# A nanobody on the helices and loops of a diguanylate cyclase

The surface this nanobody covers is a stretch of helices and adjoining loops, where hydrophobic side chains alternate with acidic ones. It belongs to a diguanylate cyclase from Paraglaciecola agarilytica, and the sequence may represent just one domain.

The target: MIDIDYFKQFNDEYGHLVADDQLKLTASTLKESLHRPTDITARYGGEEFICVLPDTGAEGAKQVAERILRHIRALEIPHKLSPHKYLTVSVGTASIEAKQNYNTDLTALADRNLYKAKNTGRNKAI

The starting nanobody: QVQLVESGGGSVQPGESLRLSCQASGRILSDMIVAWYRQAPGKQRELVARIYRGGTTFYGDSAWGRFTISRDNTRNTVYLQMTSLNVEDTAVYYCNGLRLRISPSSLFSIYWGRGTQVTVSS

Computed backbone of the complex, before any changes:
């Protein structure tokens, strides 16, 4: 689960058309951060994205999340109202084994970790 | 209008090296995020390498350990040094530039070169 930090403030400062371009650039950057043909990126909500990484354990998911963070930071998109000066994202990760409990919480666990990332300073992955 | 022009493509034998160059009309390449993409016949276009304005680089899996992207702002040029080429590297190589320019209607502009052919055959 990926969420754009301070997106409402970005939209308010730069306007909807510029914010739409930012969403497009984020989406393409996420897609290029996932190199395997089985990896999927999708828009989950207004400023939220989801990445699905088949055959990827918790360490692999964390490595992909850190790569996403580096790619977004390297864009250096100005964000006046962010304390980070630039547009950043926050990431929540989750992973399960194929034979483990399939409980419906994989998305919920990733969302919970996204919430932690946002509440502990943003611009990070948990 | 900004134009990206690739050069340095050609035919080589397996194991040889090539250096591709990308230049922009005007001296604005230093203001761009620049990438090399390639497209082999019957395949989708894939990222080879990217260099950000701050000098950070990223490489696609096919380029890892063999290719190097670099930027020379004094020459307004981005290079792709390719070594240990093999037949699977045969493709059209495209320069791509992304320039962040905030206006009331847009955040960025994207520019593509016309591509340069690289052919690796014995």

All structures and binding effects here come from computation, and none has been measured. Numbering runs sequentially along each chain, without an antibody numbering scheme. Each variant is built on, and compared with, the best design so far, called the reference.

## CDR2 and the neighbouring loops

The binder's Phe58, in CDR2, rests against the target's His71. How would Phe58 to Trp change the interaction? It is predicted to weaken it greatly, leaving no reliable pose. The double ring may be too bulky here.

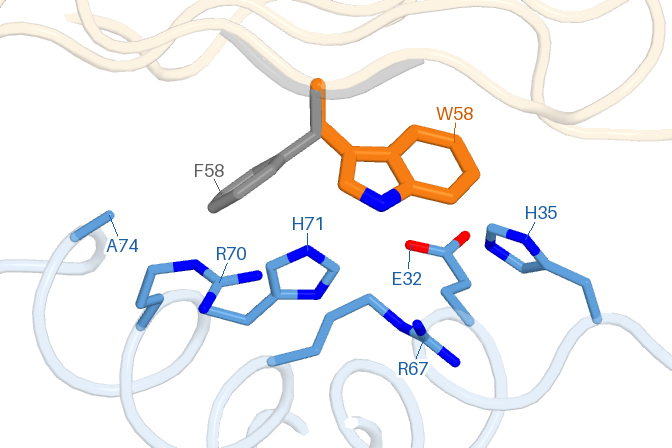
Phe58 to Trp overlaid on the reference pose near Glu32, His35 and His71, with the old side chain gray, the new one orange and target residues blue. Dashes in these pictures mark polar contacts in a single prediction; only those that persist from model to model count as bonds in the text.

The binder's Ile33 (CDR1) meets the target's Leu75, and Ser103 (CDR3) grazes Val18. If we swap in Ile33 to Gln, Phe58 to Arg and Ser103 to Pro, does the binder hold on differently? Yes, its modelled hold weakens and its placement becomes uncertain. Making two hydrophobic contact residues polar could be responsible, as could stiffening the loop.

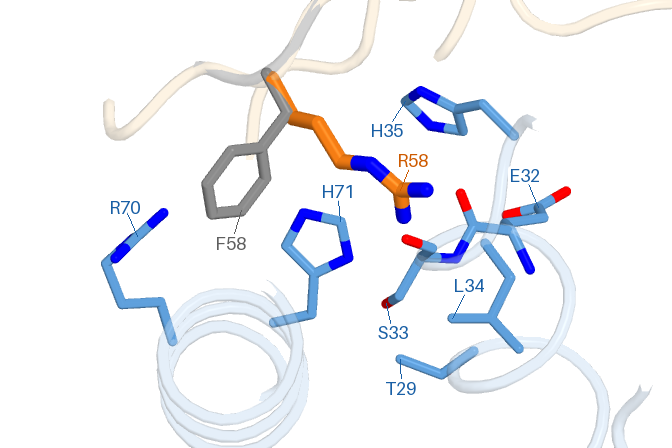
Phe58 to Arg overlaid on the reference pose, near the target's Glu32, His35 and His71.

The binder's Tyr52 lies against the target's Ala74 and Leu75, while in CDR3, Leu100 touches Ile77 and Pro104 skims Leu17 and Val18. Would Tyr52 to Leu, Leu100 to Pro and Pro104 to Ala be expected to raise or lower binding? Lower it sharply, with no dependable pose. Moving a proline may reshape CDR3, though the lost ring could also matter.

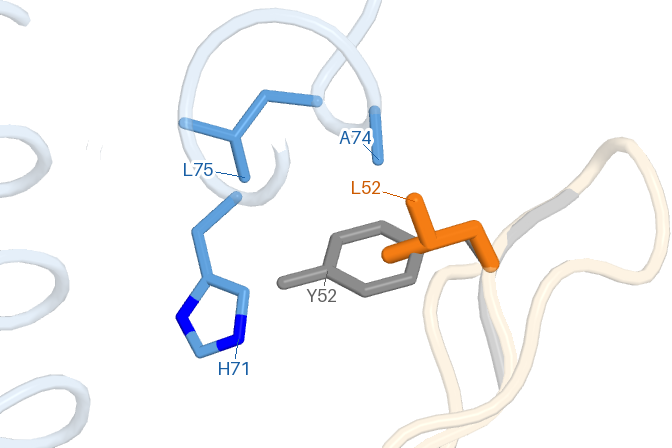
Tyr52 to Leu overlaid on the reference pose, beside the target's His71, Ala74 and Leu75.

How would Phe58 to Tyr and Ser103 to Asp, at the contacts with the target's His71 and Val18, change the interaction? They are predicted to weaken it severely, and the binder finds no settled position. Either the added hydroxyl or a negative charge near an acidic surface might be at fault.

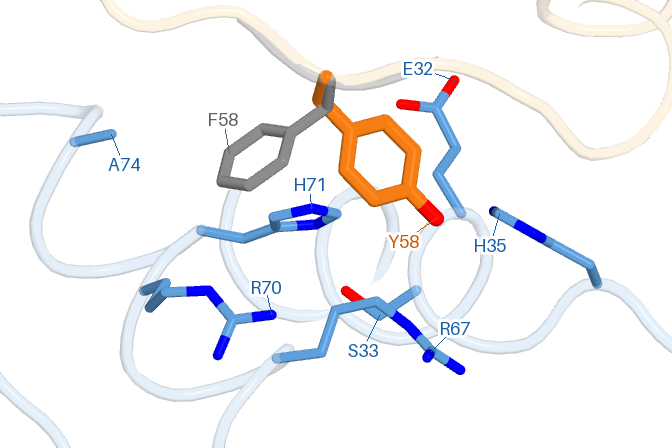
Phe58 to Tyr overlaid on the reference pose, near the target's Glu32, His35 and His71.

The binder's Arg50 forms a salt bridge with the target's Glu32. Leu107, in CDR3, nestles among Val18, Asp21, Gln22 and Ile77, with a backbone hydrogen bond to Asp21. With Arg50 to Asn, Leu107 to Tyr and, at the light Leu17 and Val18 contact, Pro104 to Asp, does the hold change? Yes, the predicted hold is far weaker and the pose unreliable. A lost charge pair, crowding and an added acid are all plausible causes.

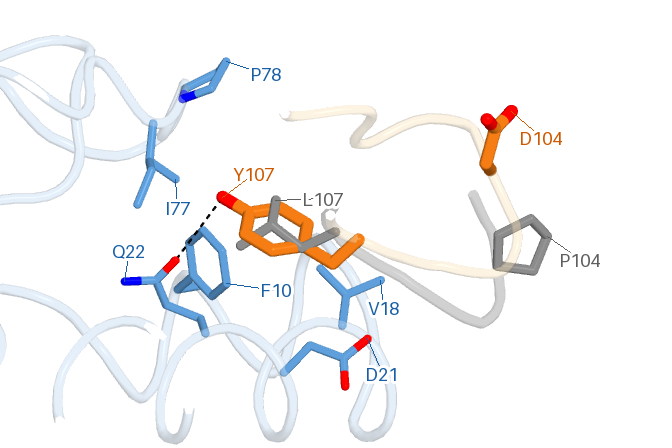
Leu107 to Tyr and Pro104 to Asp, with the target's Val18, Asp21, Gln22 and Ile77.

The binder's Arg53 pairs with the target's Glu76 and hydrogen bonds to the backbone of Leu75 and Glu76, while Phe108 covers Asp21 and Leu25. Would Arg53 to Glu and Phe108 to Asp raise or lower expected binding? Lower it, by a wide margin, and no clear pose emerges. Each puts an acid near a target acid, suggesting repulsion.

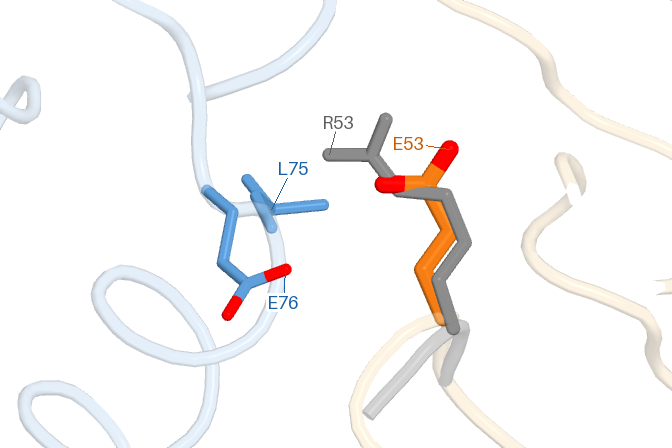
Arg53 to Glu overlaid on the reference pose, beside the target's Leu75 and Glu76.

How would Ile33 to Trp, at the target's Leu75, and Leu107 to His, between Val18 and Ile77, change the interaction? They would weaken it greatly in the model, which cannot place the binder with confidence. Rings may fit poorly where branched side chains sit, though neither substitution is tested alone.

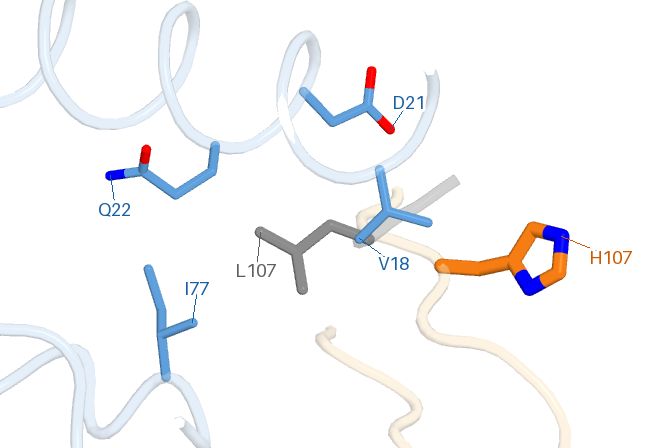
Leu107 to His overlaid on the reference pose, among the target's Val18, Asp21, Gln22 and Ile77.

## Around the target's Glu76 and Leu17

The binder's Gly54, in CDR2, has no consistent contact with the target. If we swap Gly54 to Arg, does the binder hold on differently? Yes, it is predicted to hold on better, and this variant becomes the reference. Arg54 lies along the target's Glu76 and forms a salt bridge with it, probably adding attraction where glycine had no side chain to offer.

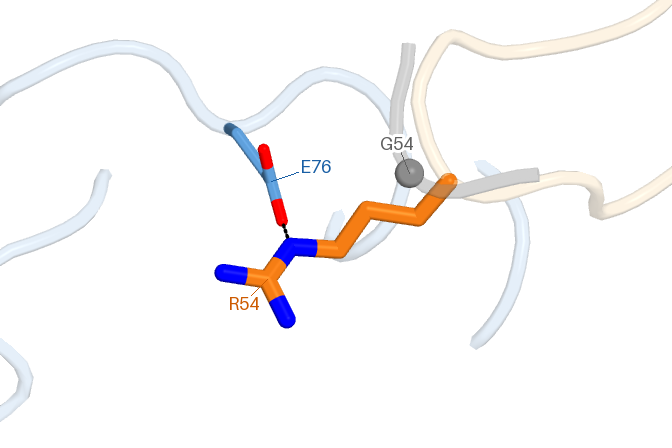
Gly54 to Arg, beside the target's Glu76.

In this reference, Arg53 bonds to the target backbone at Leu75 and Glu76, Phe58 touches Glu32, His35 and His71, and Phe108 covers Asp21 and Leu25. Would Arg53 to Ile, Phe58 to Ile and Phe108 to Leu raise or lower expected binding? Lower it steeply, leaving the pose unresolved. Isoleucine cannot make arginine's side-chain hydrogen bonds, and the two missing rings may add to the cost.

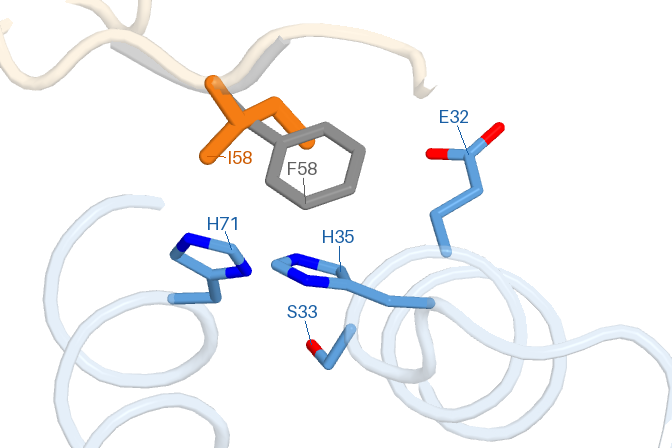
Phe58 to Ile overlaid on the reference pose, near the target's Glu32, His35 and His71.

The binder's Ser105, in CDR3, brushes the target's Leu17, Val18 and Asp21. How would Ser105 to Ile change the interaction? It likely wouldn't change predicted binding, so the reference stays. Ile105 does settle against Leu17, but this contact may be too peripheral to count for much.

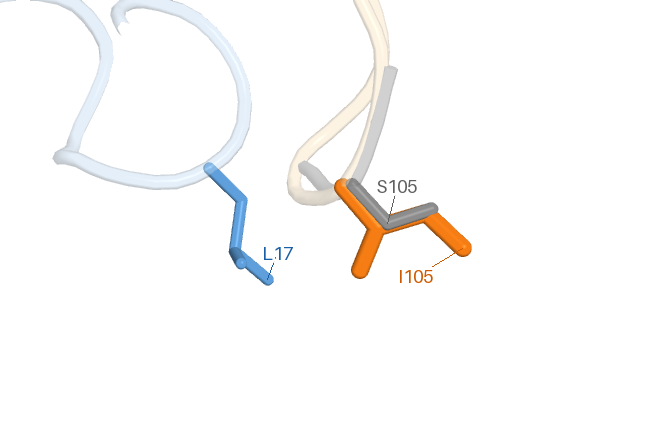
Ser105 to Ile, next to the target's Leu17.

If we swap Arg53 to Met on its own, at the hydrogen bonds to the target's Leu75 and Glu76 backbone, does the hold change? Yes, the modelled hold drops dramatically and no trustworthy pose remains. Methionine is long and flexible but lacks arginine's charge and hydrogen bond donors. Their absence could also help explain the Glu and Ile variants.

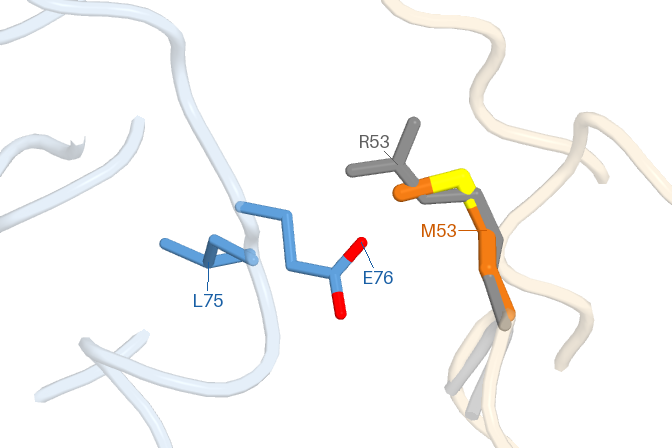
Arg53 to Met, with the target's Leu75 and Glu76.

## From the target's His71 to Pro78

The binder's Leu100 leans on the target's Ile77. Would Leu100 to Arg be expected to raise or lower binding? Lower it markedly, with no convincing pose. Although Glu76 is nearby, the site is largely hydrophobic and probably accommodates a charge poorly.

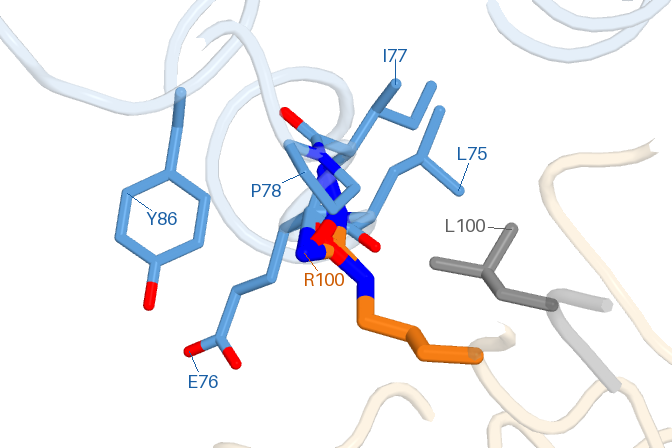
Leu100 to Arg, near the target's Leu75, Glu76, Ile77 and Pro78.

How would Tyr52 to Phe, over the target's Ala74 and Leu75, change the interaction? It is predicted to strengthen it, and the substitution is carried forward. Phe52 keeps those contacts and adds His71. Elsewhere, the binder's Arg50 hydrogen bonds to His71, Tyr59 gains a backbone hydrogen bond to Arg67, and Leu98 meets Leu25, while Phe58 leaves Glu32 and His35. Dropping the hydroxyl may let the ring sit more comfortably on this nonpolar patch.

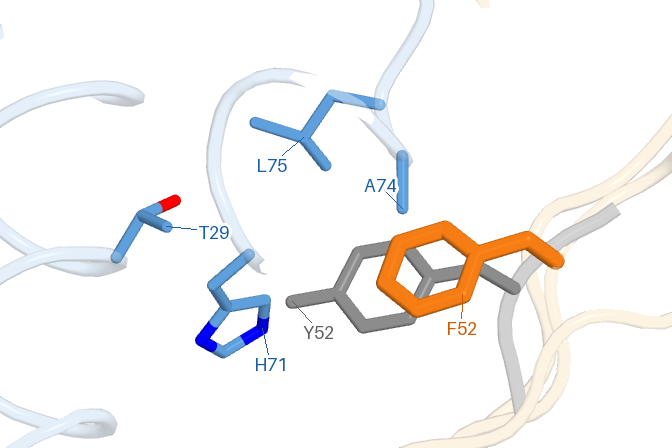
Tyr52 to Phe, with the target's His71, Ala74 and Leu75.

The binder's Phe58 now touches the target's Arg67 and His71, and Ser103 still grazes Val18. If we swap in Phe58 to Met and Ser103 to Thr, does the hold change? Yes, the computed hold improves, giving a new reference. Met58 contacts Glu32 and His71, and the binder's Thr56 reaches Ala74, while Thr103 stays at the fringe of Val18. The His71 contacts of Arg50 and Phe52 disappear, as does Tyr59's bond to Arg67. A flexible side chain may suit position 58, but the credit cannot be divided.

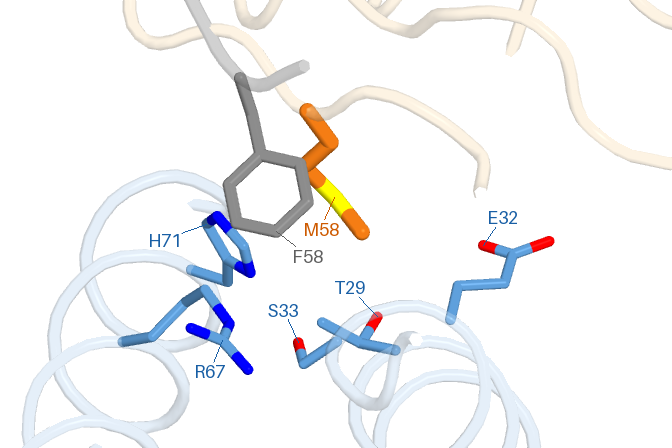
Phe58 to Met, near the target's Glu32, Arg67 and His71.

The binder's Phe52 covers the target's Ala74 and Leu75, and Ile102, in CDR3, touches Tyr14 and Pro78. Would Phe52 to Ile and Ile102 to Leu raise or lower expected binding? Lower it considerably, and the placement becomes doubtful. As in the Leu52 variant, a missing ring is one suspect, but the altered branching at 102 is another.

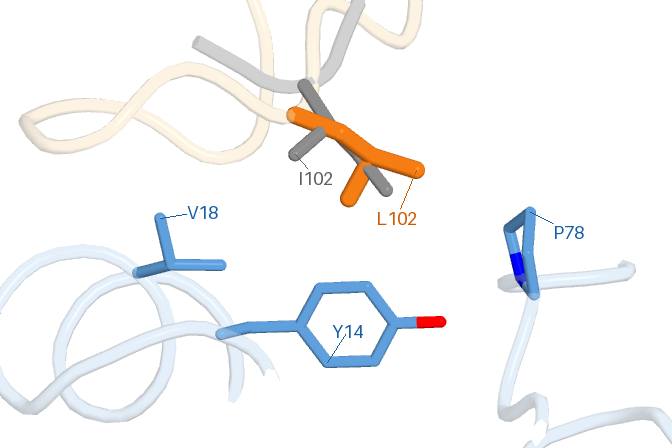
Ile102 to Leu, with the target's Tyr14, Val18 and Pro78.

The binder's Met58 contacts the target's Glu32 and His71, Leu100 touches Ile77, and Ser105 skims Leu17, Val18 and Asp21. How would Met58 to Leu, Leu100 to Tyr and Ser105 to Arg change the interaction? They are predicted to strengthen it, and all three enter the reference. Leu58 keeps the same partners, and Arg105 rests on Leu17. Tyr100 spreads across Leu25, Leu75, Glu76, Ile77 and Pro78, hydrogen bonding to the Leu75 backbone. The binder's Arg53 gives up its own bond there and lies against Glu76, while Tyr37 loses its hydrogen bond to Glu32. The tyrosine's wider reach is a plausible source of the gain, though it is not isolated here.

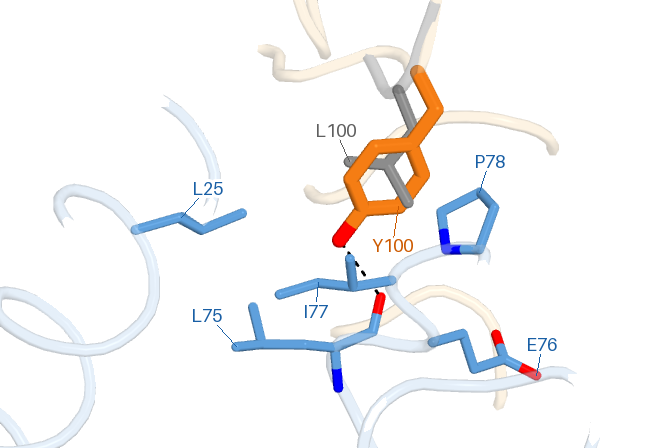
Leu100 to Tyr, among the target's Leu25, Leu75, Glu76, Ile77 and Pro78.

If we swap Phe52 to Trp, over the target's Ala74 and Leu75, does the binder hold on differently? Yes, its predicted hold is weaker. Trp52 keeps those contacts and adds His71, so the contacts alone do not explain the decline. The larger ring may simply fit less well.

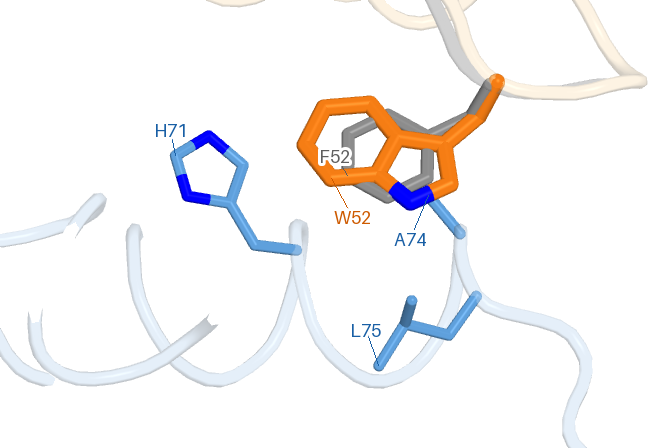
Phe52 to Trp, beside the target's His71, Ala74 and Leu75.

The binder's Tyr100 spans the target's Leu25 and the stretch from Leu75 to Pro78. Would Tyr100 to Ser be expected to raise or lower binding? Lower it greatly. Ser100 makes no lasting contact, Leu98 leaves Leu25, and Arg53 no longer lies against Glu76. Arg53 regains its bond to the Leu75 backbone and Phe52 reaches His71, but these apparently cannot compensate. Serine is probably too short to fill the site or deliver its hydroxyl.

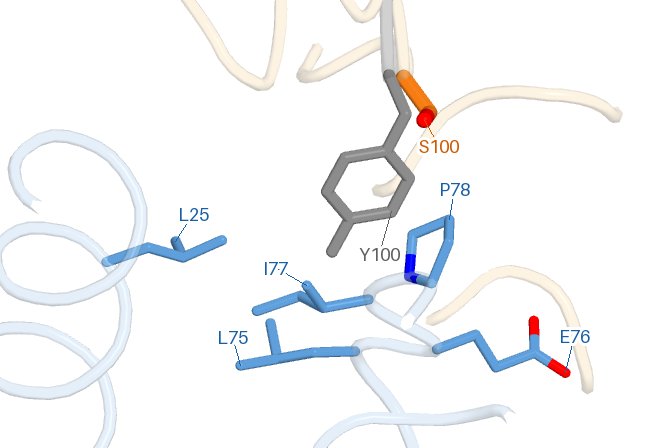
Tyr100 to Ser, with the target's Leu25, Leu75, Glu76, Ile77 and Pro78.

## The whole interface

The best design carries Tyr52 to Phe, Gly54 to Arg, Phe58 to Leu, Leu100 to Tyr, Ser103 to Thr and Ser105 to Arg. It is predicted to bind far better than the starting nanobody, with a confidently modelled interface.

Its sequence: QVQLVESGGGSVQPGESLRLSCQASGRILSDMIVAWYRQAPGKQRELVARIFRRGTTLYGDSAWGRFTISRDNTRNTVYLQMTSLNVEDTAVYYCNGLRYRITPRSLFSIYWGRGTQVTVSS

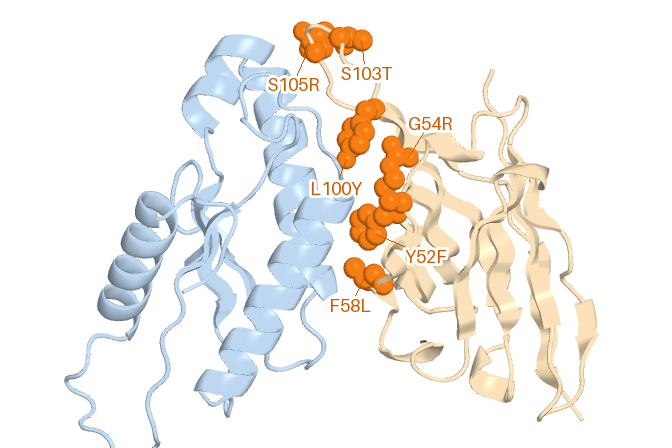
The final complex, with the target pale blue, the binder pale orange and side chains that differ from the start as orange spheres.

The predictions favor arginines at binder positions 53 and 54, facing the target's Glu76. They also favor phenylalanine at 52, over Ala74 and Leu75, and tyrosine at 100, where it covers hydrophobic residues and bonds to the target backbone. Leucine or methionine at 58 suits Glu32 and His71, though both appear only alongside other substitutions. Position 105 seems tolerant.

The remaining contacts include the binder's Ile33 on Leu75, Arg50 paired with Glu32, and the hydrophobic Ile102, Leu107 and Phe108 of CDR3. These seem worth keeping, although they are only ever changed in combination. The predictions argue against tryptophan at 52 or 58, a small or charged residue at 100, losing Arg53 and, more tentatively, adding acids opposite this already acidic surface.